# Mutating a minibinder against a Caldibacillus debilis antiterminator

The target, a transcriptional antiterminator from Caldibacillus debilis (possibly one domain of it): MIMRFQELTTRLELLQEQGLINEKVCRVTESVFEELARLVKKDSIEQAEMVFTHLPLALMRIVNGENIDRPDPFILEEMKRSEHFPVAETLVHFIEKLWEKSLPQGEKDFLYIHFINLLNINQGGDELEDCHRGTSGEEGDRRKN

The starting minibinder: NRRKEFAEALEELIKRFDSRFEELLEELRRNPGSEEIKREIKELADEYYEEFGEIFREMARAR

Predicted complex (target, then binder):
Amino acid sequence: MIMRFQELTTRLELLQEQGLINEKVCRVTESVFEELARLVKKDSIEQAEMVFTHLPLALMRIVNGENIDRPDPFILEEMKRSEHFPVAETLVHFIEKLWEKSLPQGEKDFLYIHFINLLNINQGGDELEDCHRGTSGEEGDRRKN
Amino acid sequence: NRRKEFAEALEELIKRFDSRFEELLEELRRNPGSEEIKREIKELADEYYEEFGEIFREMARAR
């Protein structure tokens, strides 16, 4: 499953038209997609549907004054060990800057986990790169010079 | 290996919930303003949280 920016905006427009999210939430969510795409150097993001379903709904929970519990402690421990955790923190900070407020800890924890997962898939594709290293075929003679 | 099994479980979870979410969005488009469908969307998000957390808990316990 892969998502491009236009597919995101189509989903957000429906959710906004139906009153599930507001305009500011749409804009923050779109900005996060663009920042993620920039960080992973792709114009489409694999398995992005989770993040872009949960982020706008999470922001609306905050607008509505609702909170969620923190994730299971085992999850929090694994999260902090990830090599992607510093980048995930940067993304949440980016959201807080656009939102102009700190997010509740439960929402931040889930966002960290989602961003770590996305970064693993879109940057940590070591298995795919290894598999694709066949020397056959396309090599041709690239005589540039 | 366990990382491959974990990745497959996560991918299947994502596809299943995204498919379900898409169906609810389509129903909402055909029935604008339905409070029932809007609740189902929010509950689907909560169910996802629980299953997502369970997969990660299993990984964290990996022997």

The site was a largely helical surface. The binder's first helix ran along target Met50, Thr53, Arg11 and Leu14, and its connecting loop met target Gln18. Its second helix passed target Leu20, then laid aromatic side chains against target His54, Phe110, Ile113 and His114.

All structures and binding outcomes here were computed, and none was measured. Each variant was built on, and compared with, the baseline, meaning the best design up to that point. Mutations always refer to the binder.

## Ile41Leu/Phe52Tyr

Ile41Leu/Phe52Tyr yielded a binder predicted to grip the target less firmly than the starting design. Both positions lay in the second helix, where Ile41 had rested on target Leu20 and Phe52 on target Ile113. The variant could not be placed reliably. A hydroxyl might suit that greasy spot poorly, but either mutation could have been responsible.

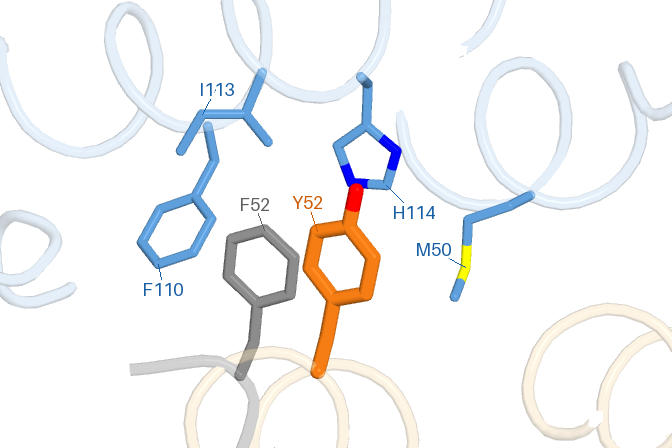
Phe52Tyr near target Met50, Phe110, Ile113 and His114, with the old side chain gray, the new one orange and target residues blue. In every panel, a dashed line is a polar contact in that particular model; the text counts only contacts that most of the models share.

## Ile14Trp/Glu22Ser

With Ile14Trp/Glu22Ser, predicted binding was about the same. In the first helix, the tryptophan kept isoleucine's contact with target Met50 and also reached target Gln47, Asn117 and Ile121. The serine reduced a salt bridge with target Arg11 to a hydrogen bond, and binder Tyr49 left target His54. Gains and losses may have canceled, and the baseline stood.

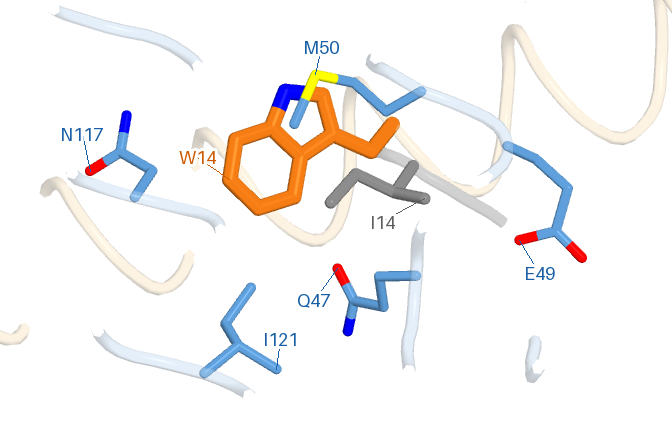
Ile14Trp among target Gln47, Glu49, Met50, Asn117 and Ile121.

## Lys15Arg/Gly53Asn

As for Lys15Arg/Gly53Asn, the binder ended up binding far better in the prediction, and it became the baseline. Neither lysine nor arginine at binder position 15 held a lasting contact. Binder Asn53 just grazed target Pro71 and Phe110, while binder Leu10 settled against target Asn117. These small changes hardly explain the gain. Replacing a flexible glycine may have steadied the second helix, but neither mutation was tested alone.

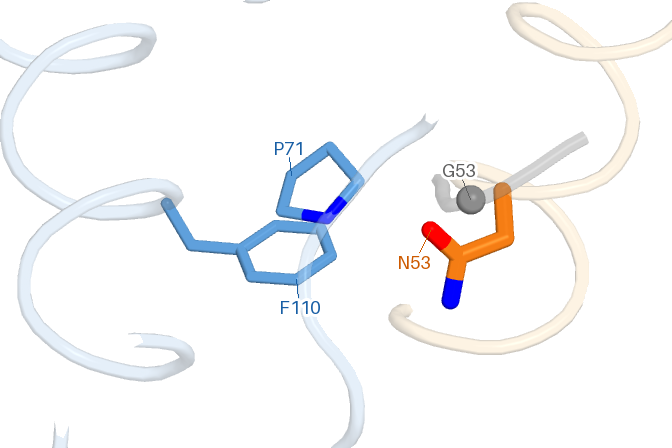
Gly53Asn beside target Pro71 and Phe110, with the old binder superimposed on the new pose.

## Phe52Trp/Arg63Lys

Swapped into the new baseline, Phe52Trp/Arg63Lys severely impaired predicted binding. Binder Phe52 had nestled among target Phe110, Ile113 and His114, and the terminal Arg63 had leaned on target Phe74. No dependable pose emerged. Together with the tyrosine variant, this hinted at little room for anything larger than phenylalanine, though both tests carried a second mutation.

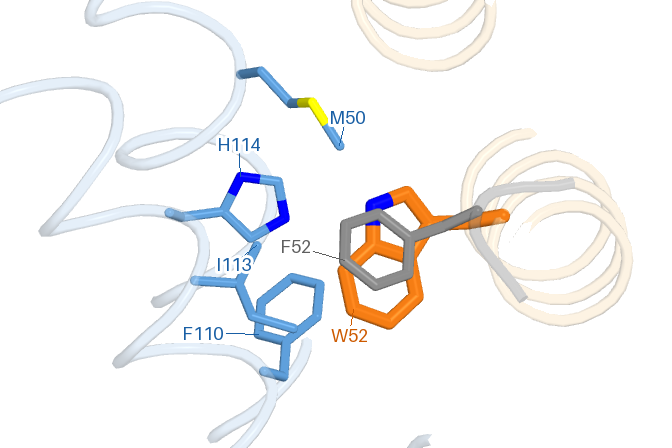
Phe52Trp near target Met50, Phe110, Ile113 and His114.

## Phe6Leu

The expected effect of Phe6Leu on affinity was detrimental. Early in the first helix, Phe6 had reached target Ile113, a contact the smaller leucine could not maintain. Binder Arg2 also left target Phe74. Binder Arg3 gained a salt bridge to target Glu78 but approached the similarly charged target Arg81. The ring's reach probably mattered.

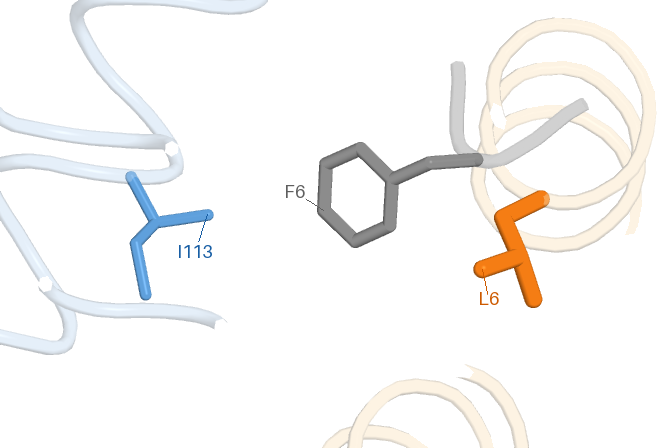
Phe6Leu opposite target Ile113.

## Pro32Gln/Lys38Gln

Taken together, Pro32Gln/Lys38Gln appeared to strongly disfavor binding in the model. In the binder's loop, Gln32 sat more closely against target Gln18 than proline had. Binder Gln38 kept lysine's hydrogen bond to that residue's backbone and bonded to its side chain too, but lost the packing against target Gln18 and Leu20. The added polar contact seemingly could not offset lost packing, a looser loop, or both.

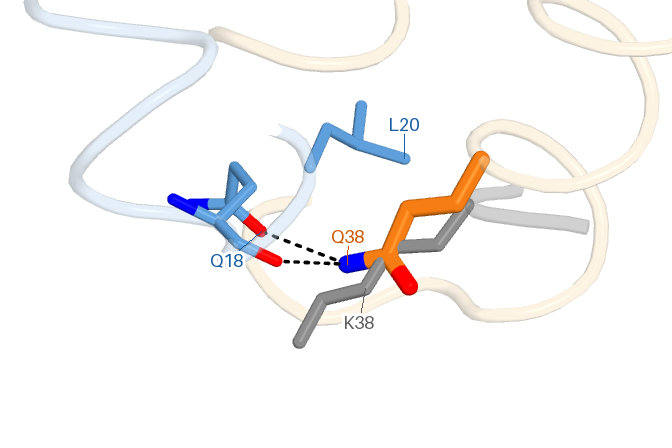
Lys38Gln next to target Gln18 and Leu20.

## Tyr49Ala

Tyr49Ala gave a binder predicted to hold the target far less firmly. From the second helix, the tyrosine had hydrogen-bonded to target Arg61 and lain against it and target Ile68 and Phe110. Alanine only brushed Phe110. Binder Arg2 and Leu10 lost their contacts too, suggesting that the tyrosine helped seat the whole binder.

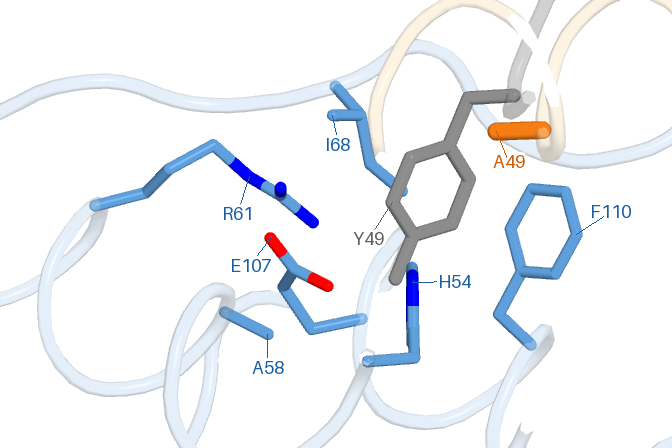
Tyr49Ala amid target His54, Arg61, Ile68, Glu107 and Phe110.

## Tyr48Phe

The Tyr48Phe variant was predicted to bind much worse. In the second helix, Tyr48 had pressed against target Met50, His54 and His114, hydrogen-bonding to the last. With phenylalanine, the binder's placement became uncertain. Since only the hydroxyl was removed, its bond to the histidine was probably an important anchor.

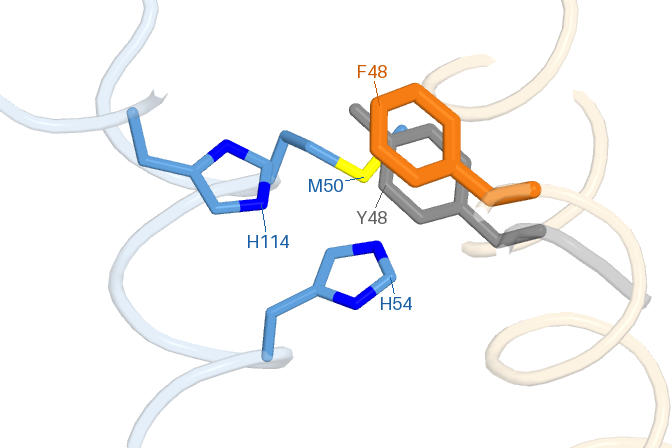
Tyr48Phe with target Met50, His54 and His114.

## Leu10Val/Ile14Leu

With Leu10Val/Ile14Leu, modelled binding ended up far worse. On the first helix, the shorter valine scarcely reached target Asn117, while the new leucine still met target Met50. Binder Tyr49 also shifted, giving up its packing on target Arg61 and bonding to the backbone of target Asp69. Valine's short reach and low helix propensity were plausible causes, though not isolated ones.

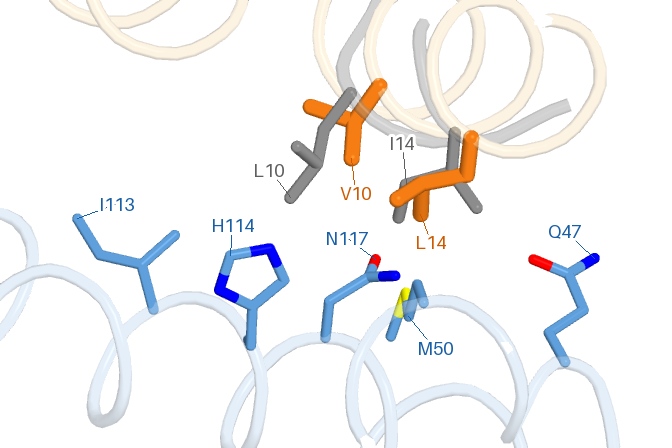
Leu10Val/Ile14Leu facing target Gln47, Met50, Ile113, His114 and Asn117.

## Leu10Met

Introduced into the baseline, Leu10Met sharply reduced predicted binding. Methionine did not sustain leucine's contact with target Asn117, and binder Arg2 and Phe52 came away from target Phe74 and Phe110, respectively. Hydrophobicity alone was apparently insufficient here, and leucine's branched shape may have fitted better than a flexible chain.

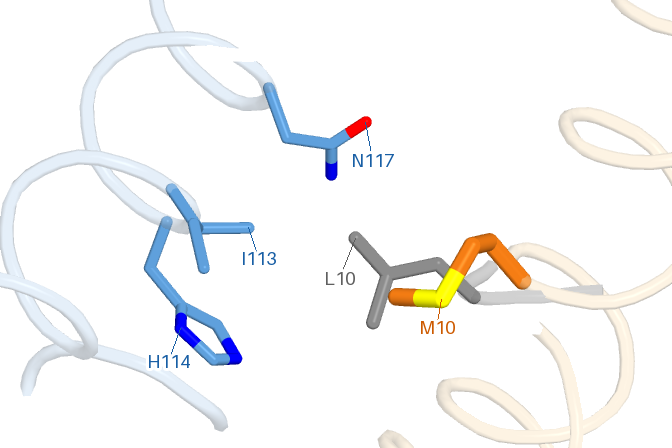
Leu10Met near target Ile113, His114 and Asn117.

## Phe21Leu

The computed effect of Phe21Leu on affinity was strongly detrimental. Both side chains touched target Thr53 from the first helix, and binder Asp18 even gained a salt bridge to target Arg11. The contacts left the drop unexplained, although the larger ring may have filled the space better.

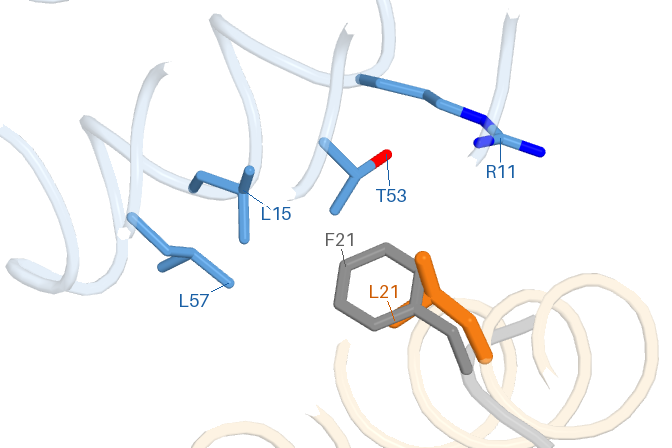
Phe21Leu beside target Arg11, Leu15, Thr53 and Leu57.

## Ala60Val

On its own, Ala60Val appeared to weigh heavily against predicted binding. Late in the second helix, valine met target Phe74 as alanine had. Binder Phe21 picked up target Leu15, while binder Tyr49 stopped packing against target Arg61. Such distant changes suggested that the bulkier, beta-branched residue nudged the binder out of its seat.

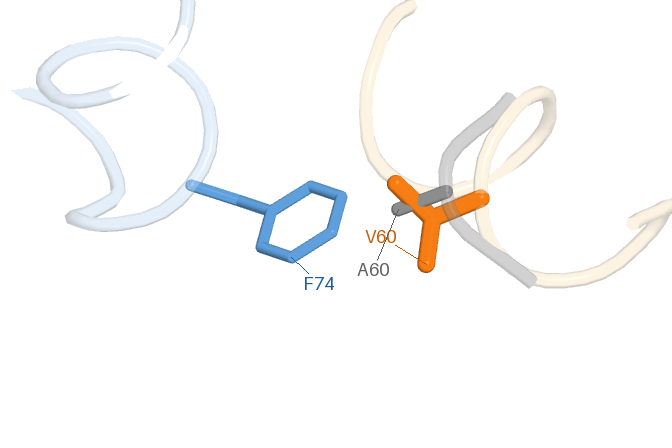
Ala60Val against target Phe74, with the old binder superimposed on the new pose.

## Tyr49Ser

Tyr49Ser produced a binder with a far weaker predicted grip and no trustworthy pose. Serine has a hydroxyl, but it was presumably too short to carry it to target Arg61, and it offered no ring for target Ile68 and Phe110.

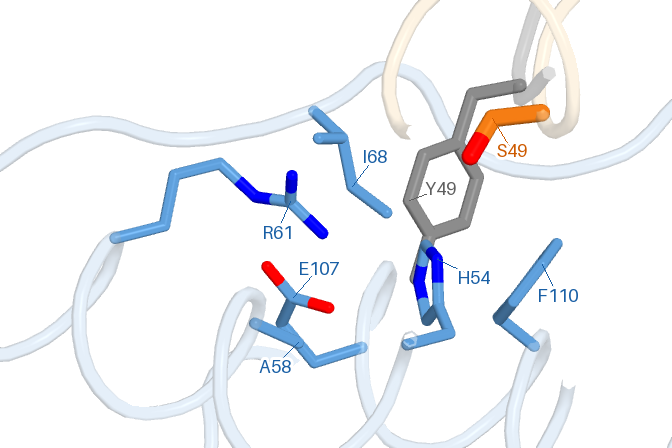
Tyr49Ser amid target His54, Arg61, Ile68, Glu107 and Phe110.

## Tyr49Phe

The Tyr49Phe variant bound much worse in the model. The ring still lay against target Ile68 and Phe110, but both the hydrogen bond and the packing with target Arg61 disappeared. Read alongside alanine and serine, this implied that the position needed ring and hydroxyl together.

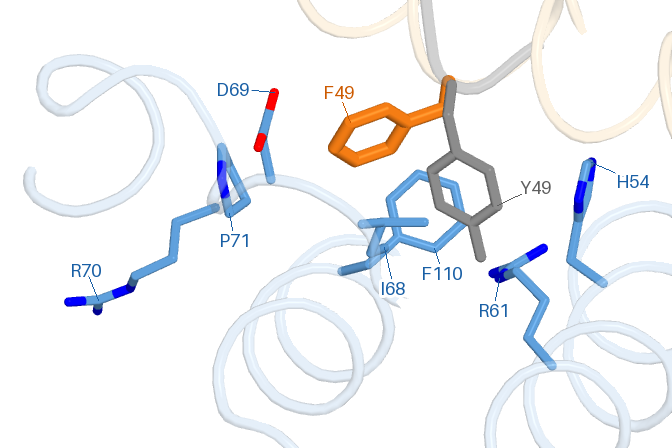
Tyr49Phe among target His54, Arg61, Ile68, Arg70 and Phe110.

## Leu10Phe/Ile14Glu

As for Leu10Phe/Ile14Glu, the binder was predicted to end up binding worse. The phenylalanine kept contact with target Asn117. The glutamate touched target Gln47 and Met50 and hydrogen-bonded to the backbone of target Glu49 and Met50, but it brought negative charge near Glu49. The pose shifted, and binder Asp18 paired with target Arg11. Repulsion or the bulkier ring could have caused the loss.

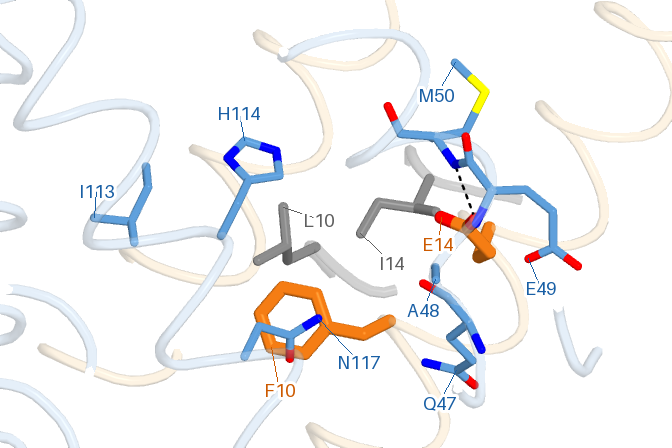
Leu10Phe/Ile14Glu facing target Gln47, Glu49, Met50, His114 and Asn117.

## Leu25Ile

Placed in the baseline, Leu25Ile left predicted binding essentially unchanged and was not kept. Late in the first helix, isoleucine stayed against target Arg11 but lost leucine's contact with target Leu14, which apparently contributed little.

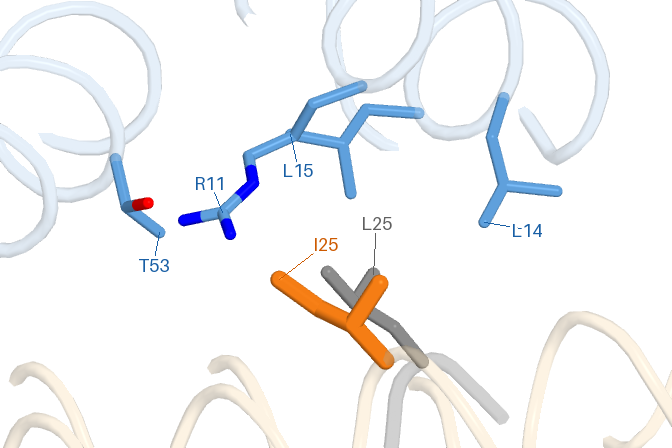
Leu25Ile near target Arg11, Leu14, Leu15 and Thr53.

## Leu25Tyr/Lys42Tyr

Little effect on affinity was expected from Leu25Tyr/Lys42Tyr. Binder Tyr25 kept target Arg11, exchanged target Leu14 for Leu15, and hydrogen-bonded to target Thr53. Binder Tyr42 retained lysine's contact with target Leu20, bonded to its backbone and reached target Leu57, while binder Ile41 moved from Leu20 to Leu57. This region seemed to accommodate larger residues without rewarding them, so the baseline stayed.

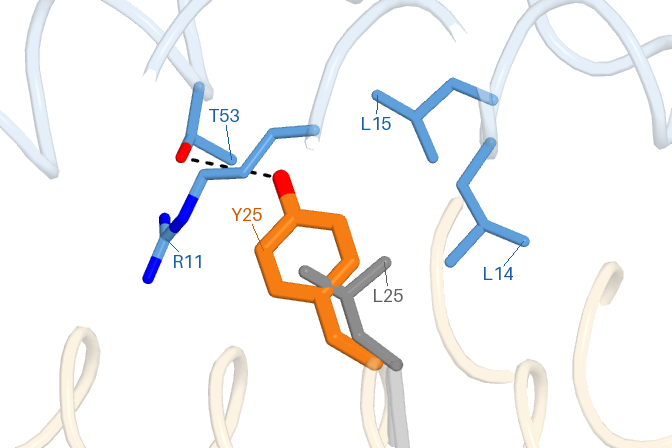
Leu25Tyr near target Arg11, Leu14, Leu15 and Thr53.

## Gly33Arg

By itself, Gly33Arg appeared to strongly disfavor modelled binding. The loop glycine had hydrogen-bonded through its backbone to target Gln18, which arginine only skimmed. Farther away, binder Arg2 and Tyr49 lost their packing on target Phe74 and Arg61, respectively. Glycine allows backbone angles that strain other residues, and the loop probably relied on that.

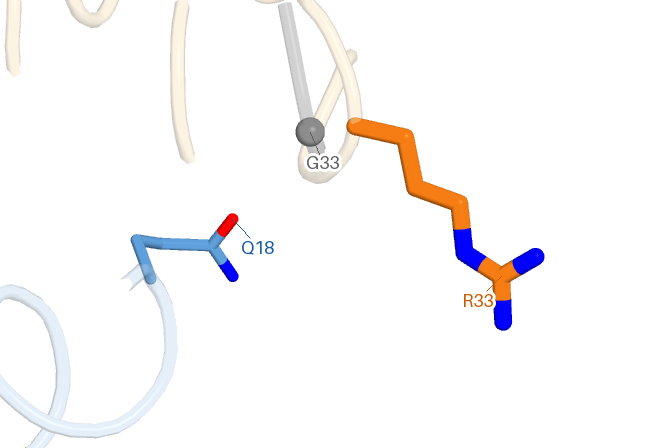
Gly33Arg beside target Gln18.

## Ala45Asp

Ala45Asp yielded a binder predicted to grip the target far more firmly, and it became the baseline. From the second helix, alanine had hardly reached target His54 and Leu57. Aspartate packed against both, hydrogen-bonded to His54 and formed a salt bridge with target Arg61, apparently supplying a charge this basic patch had lacked.

Binder Tyr49 left Arg61 and hydrogen-bonded to the backbone of target Gly106. Binder Asp18 and Glu50 gained salt bridges to target Arg11 and Arg70, respectively, while binder Arg2 lost target Phe74 and binder Tyr48 lost target His54.

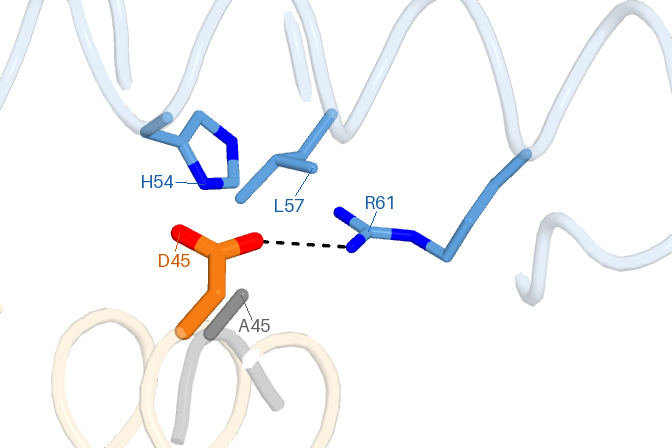
Ala45Asp with target His54, Leu57 and Arg61.

## The best design

The best design carried Lys15Arg/Ala45Asp/Gly53Asn. It had a confidently modelled interface and was predicted to bind far better than the starting binder.

Its sequence: NRRKEFAEALEELIRRFDSRFEELLEELRRNPGSEEIKREIKELDDEYYEEFNEIFREMARAR

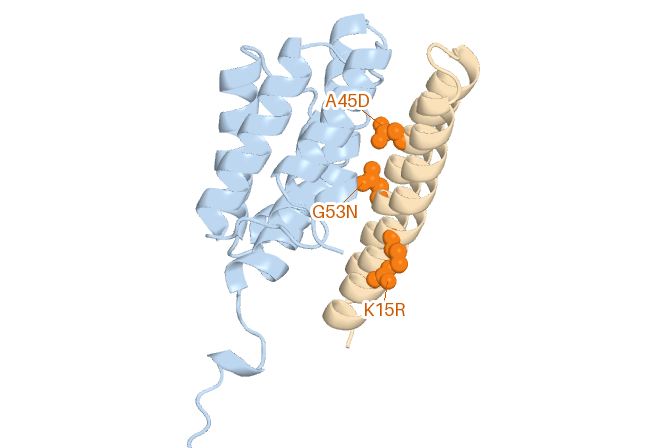
The whole final complex, with the target pale blue, the binder pale orange and side chains that differ from the start as orange spheres.

## What this target wants from a binder

The predictions favored an aromatic center with acidic neighbors. Binder Tyr48 needed its hydroxyl, probably for target His114, and binder Tyr49 needed both a ring against target Phe110 and a hydroxyl. Binder Phe52 seemed best left beside target Ile113, though it was only changed in pairs. Aspartate at binder position 45, facing target His54 and Arg61, was the one gain traceable to a single mutation. The Arg15/Asn53 pair also helped, for less clear reasons.

Around that center, the models preferred phenylalanine at binder positions 6 and 21, leucine at 10, a small alanine at 60 and glycine at 33. The binder's Pro32/Lys38 pair was best retained near target Gln18. Binder position 25 was forgiving, and 14, 22 and 42 accepted some paired changes.

The predictions argued against stripping the tyrosine hydroxyls, shrinking the interface rings, crowding target Phe74 or altering the loop glycine, and more tentatively against adding negative charge near target Glu49. Extra contacts alone were a poor guide to predicted binding.